# A helical minibinder on a putative gamma-glutamylcyclotransferase

The surface covered by the binder on this putative gamma-glutamylcyclotransferase was assembled from helices, strands and neighboring loops, and mixed nonpolar side chains with charged ones. No binding was measured: every structure and outcome below was computed by a predictive model.

Target sequence: MENKNKLFIYGTLIDPEIQELVWGRKIKGTADILKGYKKSKIKIDGAIYPLIVLSKNGKVEGLVIKVTDDELKKIDKYETDSYKRIEVDLESRKSAWVYVKNY

Starting binder, 84 residues: SRRRARLRRLLEELIEAVIRETNLSPEGIRKLRRYERKLFYGFGYGPFIALYRFLKKNGAGEEPMELFRRAFALMMDIDYDDNQ

At the outset, the binder's third helix set Y45, I49 and Y52 against target Y78, I18, L21 and E17. Its fourth helix laid F68, R69 and F72 over target L21, with F72 also reaching target V22 and Y78, while binder D77 formed a salt bridge with target K77. Each round introduced substitutions into the incumbent, the best binder so far, and was judged against it.

## Round 1: M76→R

Binder M76, in the fourth helix, lay at the edge of contact with target K77 and Y78. The predicted verdict on M76→R was strongly unfavorable, and the starting design remained the incumbent. The variant could not be placed on the target with confidence. A positive charge may have been unwelcome near the target's lysines.

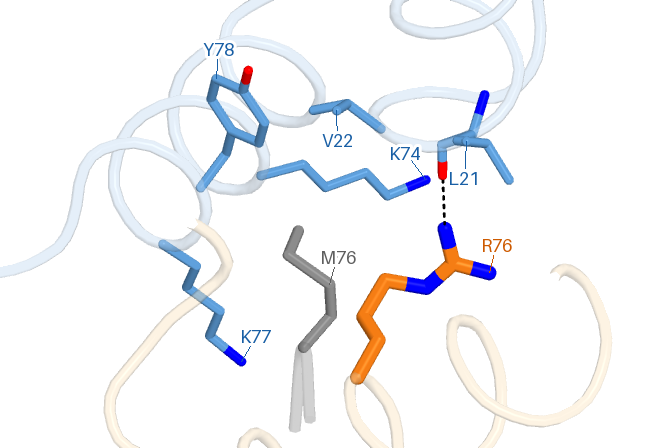
M76→R near target L21, V22, K74, K77 and Y78, with the old side chain gray, the new one orange and target residues blue. Each close-up shows one of several predicted models, with close polar atoms joined by dashes; a bond that most other predictions lack is treated as absent in the text.

## Round 2: G44→A

Binder G44, in the loop before the third helix, grazed target Y49. For G44→A, predicted binding was lower, and the substitution was dropped. Alanine made no lasting contact, and neighboring binder F43 lost its backbone hydrogen bond to target Y49. The methyl group perhaps disturbed the loop without offering an interaction in return.

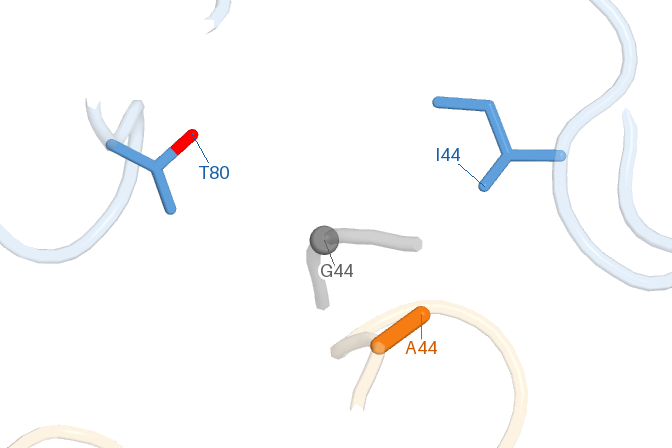
G44→A with target I44 and T80.

## Round 3: Y45→F and Y52→F

In the third helix, binder Y45 rested on target Y78, while binder Y52 lay against target E17 and L21 and hydrogen-bonded to the glutamate. With both hydroxyls removed, predicted affinity rose, and the variant became the incumbent.

Binder F45 kept target Y78 and added T80; binder F52 gave up the hydrogen bond but extended its packing to target I18. Burying a hydroxyl costs its bonds to water, so plain rings may have suited these sites better. This round could not divide the credit between them.

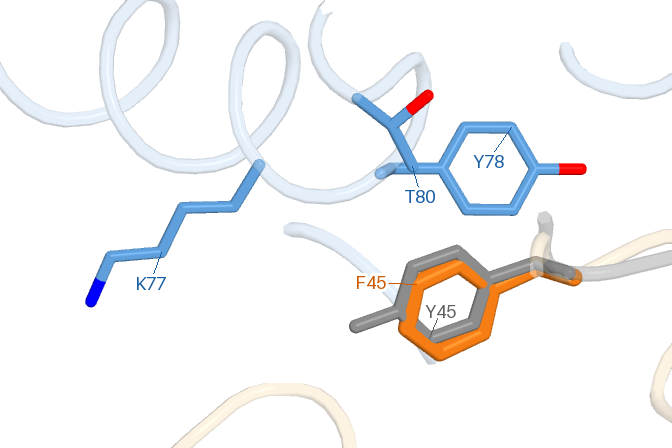
Y45→F with target K77, Y78 and T80.

## Round 4: F45→W and P47→I

Binder F45 packed against target Y78 and T80, and nearby P47 skimmed target Y49. For the double variant, modelled binding deteriorated sharply, and the incumbent stood.

Binder W45 contacted target Y78 and Y49, forming a backbone hydrogen bond to the latter, and I47 met target A47. Farther off, binder I78 gained target K77, but M76 lost target K74 and K77. The added bulk may have shifted the whole binder.

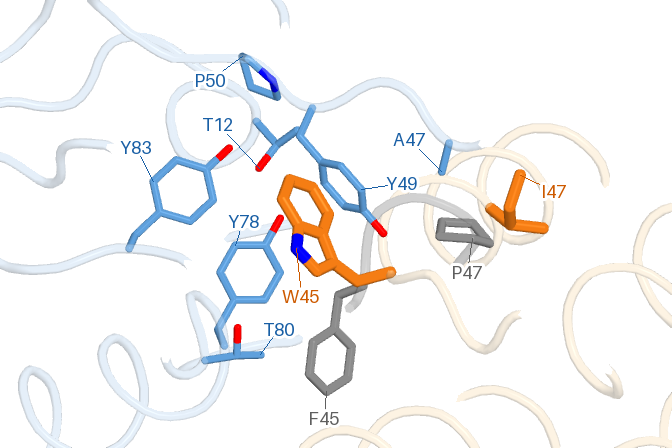
F45→W and P47→I amid target T12, A47, Y49, Y78 and T80.

## Round 5: F45→M and K56→F

These substitutions replaced the binder ring resting on target Y78 and T80 and the binder lysine salt-bridged to target E17. The variant was expected to bind much less tightly and was set aside.

Binder M45 made a backbone hydrogen bond to target Y49 but lacked the ring's packing, and F56 merely leaned on target E17. New contacts from the binder's tail to target K77 and D81 apparently could not compensate. Either loss might have been responsible.

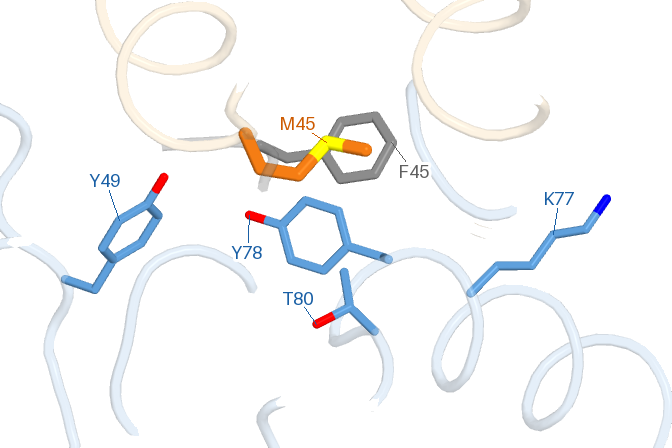
F45→M with target Y49, K77, Y78 and T80.

## Round 6: G44→D

Binder G44 now made only glancing contact with target T80. When G44→D was introduced, predicted binding improved, and the substitution was carried forward.

The aspartate packed against target Y49 and hydrogen-bonded to it. Binder K38 also engaged target D45, although binder F45 lost target T80 and M76 lost target K77. Unlike alanine, aspartate offered a polar partner, which probably repaid the loss of glycine's flexibility.

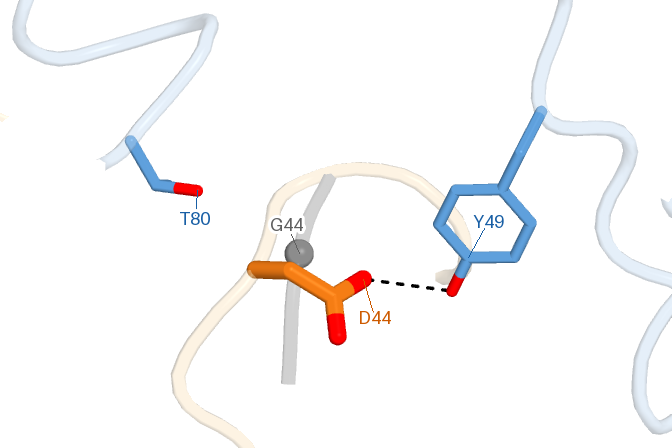
G44→D with target Y49 and T80.

## Round 7: Y80→L and N83→D

Neither binder Y80, in the fourth helix, nor N83, in the tail, had a regular partner on the target. The computed verdict on the pair was neutral, so the incumbent stayed. The replacements likewise made no steady contact, which plausibly explained the indifference.

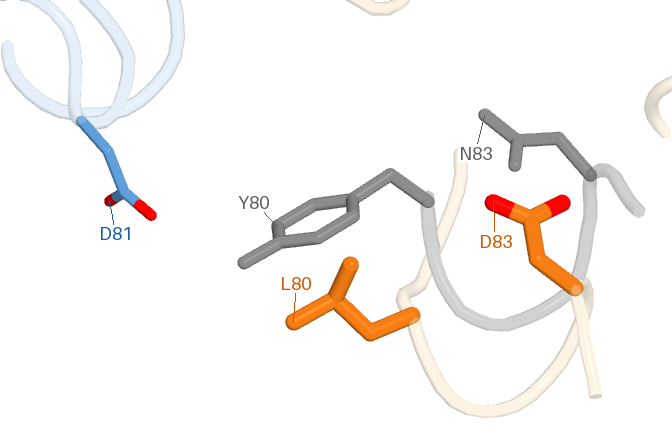
Y80→L and N83→D with target D81.

## Round 8: K38→R

Binder K38, in the second helix, lay against target D45 and hydrogen-bonded to its backbone. For K38→R, predicted binding was steady, and lysine was retained. Arginine reproduced both interactions, suggesting that either long, basic side chain could serve.

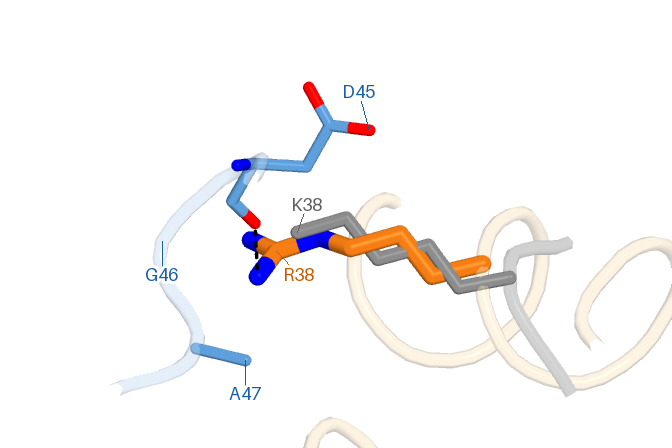
K38→R with target D45, G46 and A47.

## Round 9: A50→R

Binder A50, in the third helix, brushed target G46 and A47. Through A50→R, modelled affinity fell, and alanine stayed. Arginine only skirted target A47, I48 and Y49, while binder K38 lost its packing on target D45 and binder R69 left target L21. The long side chain may have nudged the surfaces apart.

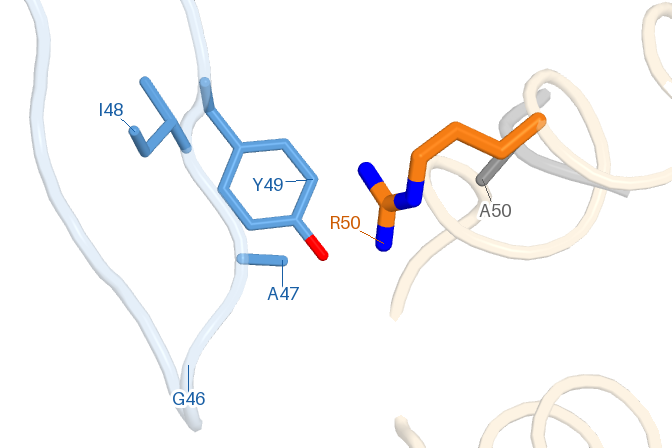
A50→R with target G46, A47, I48 and Y49.

## Round 10: F45→Y

Binder F45 sat on target Y78, and this substitution restored its original hydroxyl. For the F45→Y variant, predicted binding deteriorated greatly, leaving the incumbent in place.

Tyrosine touched target Y78 and T80 but gained no hydrogen bond. The binder's fourth helix picked up contacts with target K77, yet binder F52 and R69 lost target L21, and M76 lost target Y78. An unsatisfied hydroxyl may have displaced the interface, which hinted that Y45→F had contributed in round 3.

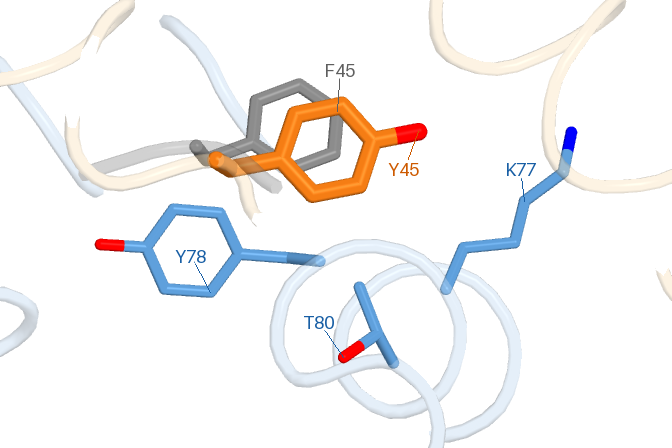
F45→Y with target K77, Y78 and T80.

## Round 11: P47→S

Binder P47, early in the third helix, lightly touched target A47 and Y49. With P47→S, the binder was expected to bind less tightly, and proline was kept. Serine had the same faint contacts, but binder D44 no longer packed on target Y49. Proline's rigidity had possibly helped position the preceding loop.

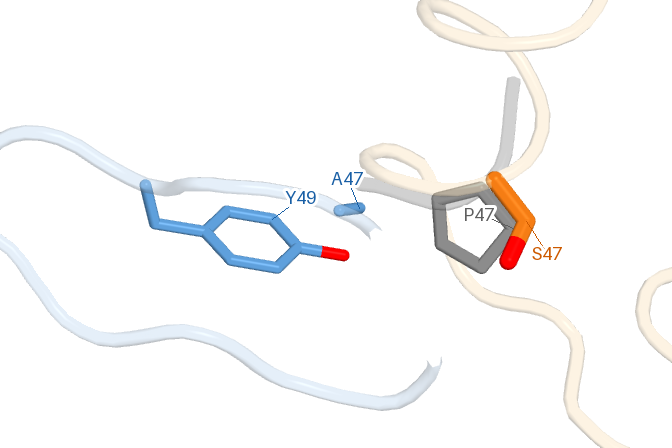
P47→S with target A47 and Y49.

## Round 12: A71→L, D79→A, Y80→L and N83→D

Binder A71, D79 and Y80 in the fourth helix, and N83 beyond it, all lacked stable target contacts. When these substitutions entered together, predicted binding improved, and all passed into the new incumbent.

Binder A79 packed against target K77, and L80 against target K74 and K77, presumably using the lysines' hydrocarbon stems. Binder L71 and D83 stayed unengaged, while K38 and R69 lost their packing on target D45 and L21, respectively. Since Y80→L with N83→D had been neutral, the gain apparently needed A71→L, D79→A or both, perhaps in cooperation with that pair.

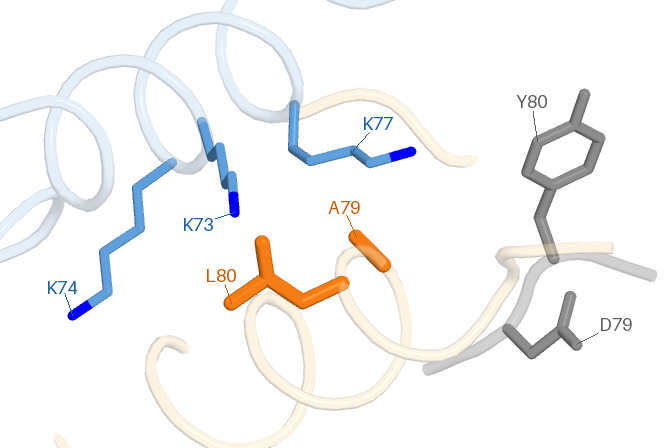
Y80→L and D79→A with target K73, K74 and K77, the old binder superimposed on the new pose.

## Round 13: K56→D and D82→N

Binder K56 formed a salt bridge with target E17, and D82 hovered near target K77. The predicted verdict was unfavorable, and neither substitution was kept. Both new residues lacked steady contacts, though binder F52 gained target I18. Exchanging attraction to the glutamate for a like charge was the likelier cause, but was not tested alone.

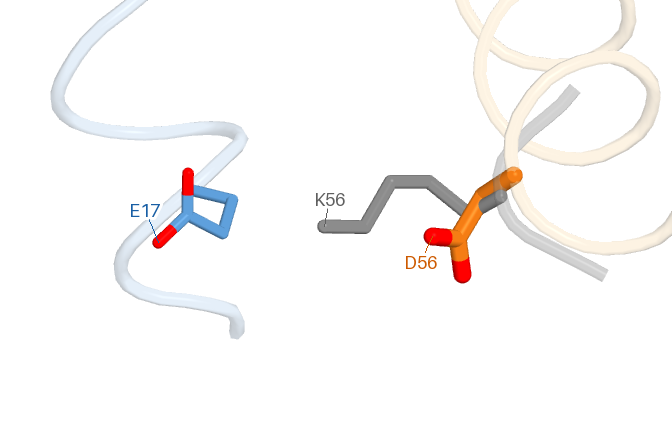
K56→D with target E17.

## Round 14: D44→E, F52→L, A79→G and D82→T

Binder D44 hydrogen-bonded to target Y49, F52 covered target E17 and L21, and A79 rested on target K77, which D82 only grazed. For this combination, computed binding was far lower, and the incumbent held.

Binder E44 lost the hydrogen bond, L52 scarcely reached its target neighbors, and G79 and T82 made no lasting contact. Binder L80 also left target K74. Mismatched length, reduced packing and glycine's helix-loosening tendency could each have contributed.

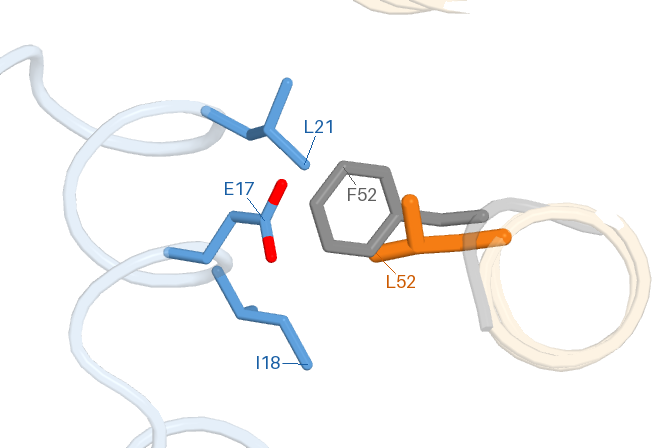
F52→L with target E17, I18 and L21.

## Round 15: Y35→R, F52→Y, M76→K and L80→I

Binder Y35 had no regular target partner. Binder F52 lay on target E17 and L21, M76 on target K74 and Y78, and L80 on target K74 and K77. With these substitutions, predicted affinity fell steeply, and the variant was discarded.

Binder R35 remained unengaged, Y52 regained its hydrogen bond to target E17, and K76 bonded to the backbone of target L21. However, packing at binder positions 76 and 80 faded, F72 lost target V22, and A79 lost target K77. The result echoed M76→R, without isolating the lysine's effect.

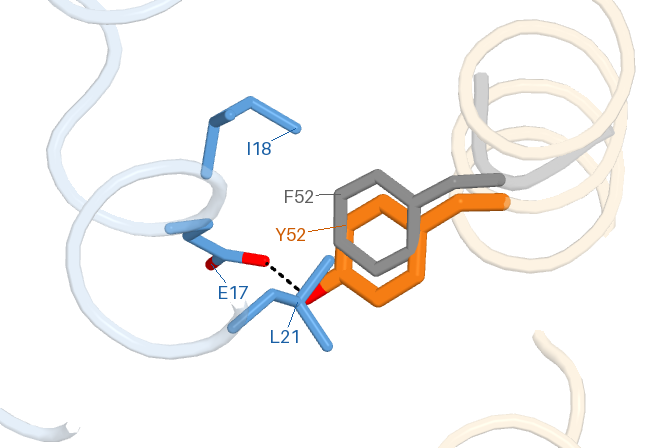
F52→Y with target E17, I18 and L21.

## Round 16: D44→P, F45→W, I49→M and R53→V

Binder D44 held target Y49, F45 met target K77 and Y78, I49 spanned target I18 and Y78, and R53 skimmed target T12, D15 and I18. For this variant, modelled binding deteriorated severely, and nothing was carried forward.

Binder M49 preserved isoleucine's contacts, but P44 and V53 had no steady partners. Binder W45 traded its packing for contact with target T80 and a hydrogen bond to the backbone of target K77. Losing the grip on target Y49 and Y78 was a plausible explanation.

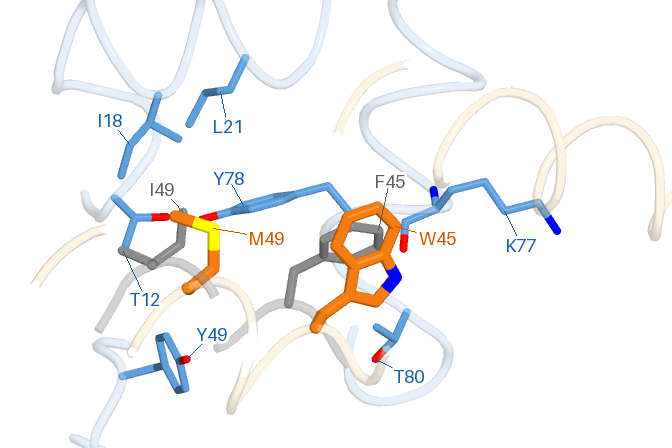
I49→M and F45→W amid target T12, I18, L21, Y49, K77, Y78 and T80.

## Round 17: R6→E

Binder R6, in the first helix, had no steady target contact. With R6→E, the binder was expected to bind about as tightly, and the incumbent remained. Glutamate was equally detached, so the charge reversal probably lay too far away to matter.

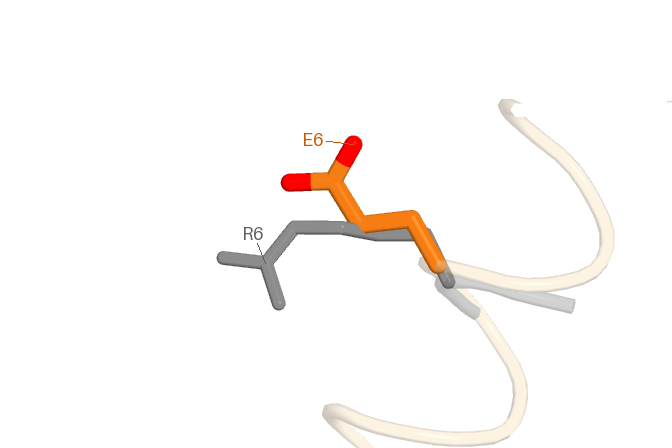
R6→E, with no target residue close enough to draw.

## Round 18: K38→L and A79→W

Binder K38 now only brushed target D45, while A79 fitted against target K77. When both substitutions were introduced, predicted binding weakened, and they were dropped. Binder L38 packed on target D45, but W79 scarcely met target K77, and L80 lost target K74. Tryptophan may have been too bulky, although the leucine could have shared responsibility.

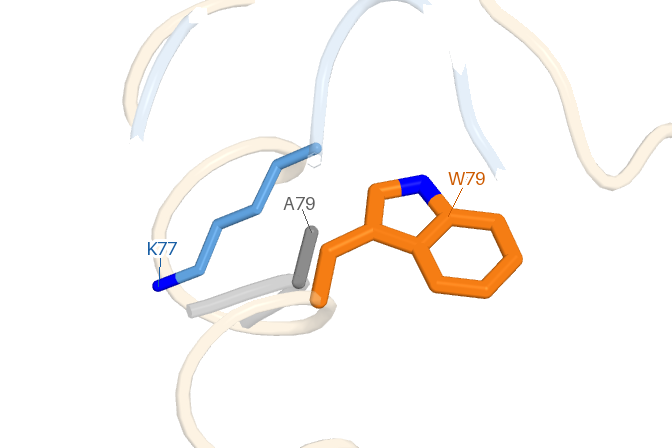
A79→W with target K77.

## Round 19: A50→R and R69→M

Binder A50 had no persistent target contact, and R69 just reached target L21. The predicted verdict was strongly unfavorable, and the incumbent stayed.

Binder M69 packed on target L21 and F52 gained target I18, while R50 only grazed target A47 and Y49. Arginine had already been detrimental at that position in round 9, but the contacts did not explain the larger drop.

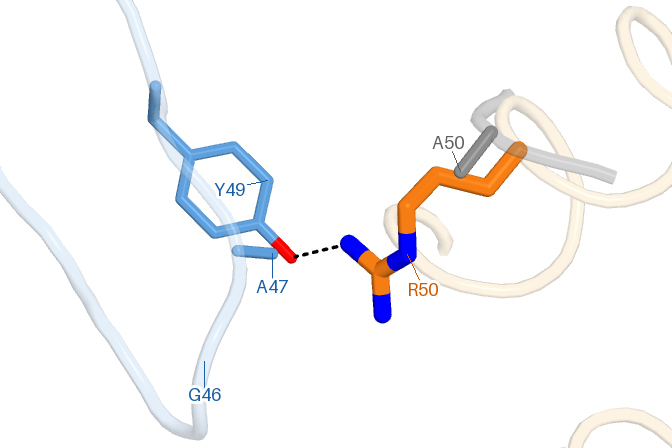
A50→R with target G46, A47 and Y49.

## The resulting design

The best design came from round 12 and carried G44→D, Y45→F, Y52→F, A71→L, D79→A, Y80→L and N83→D. It was predicted to bind far better than the starting binder, with a confidently modelled interface.

Final binder: SRRRARLRRLLEELIEAVIRETNLSPEGIRKLRRYERKLFYGFDFGPFIALFRFLKKNGAGEEPMELFRRLFALMMDIALDDDQ

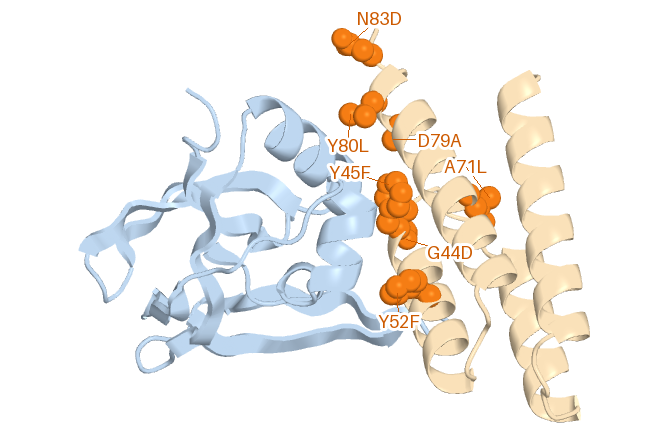
The final complex, with the target pale blue, the binder pale orange and side chains differing from the start as orange spheres.

## What the target asked of a binder

The predictions favored nonpolar cover for target I18, L21, V22 and Y78, supplied by binder F45, I49, F52, F68, F72 and M76. Phenylalanine was the preferred side chain at binder position 45 and, less conclusively, at 52. Binder A79 and L80 extended this surface along target K74 and K77. Polar partners flanked it: binder D44 hydrogen-bonded to target Y49, and binder K56 paired with target E17.

Single substitutions in the binder argued against alanine at 44, tyrosine at 45, serine for proline at 47, and arginine at 50 or 76. Combined substitutions cast less certain doubt on tryptophan at 45 or 79 and on removing the positive charge at 56. Added hydrogen bonds did not rescue variants that gave up the central packing.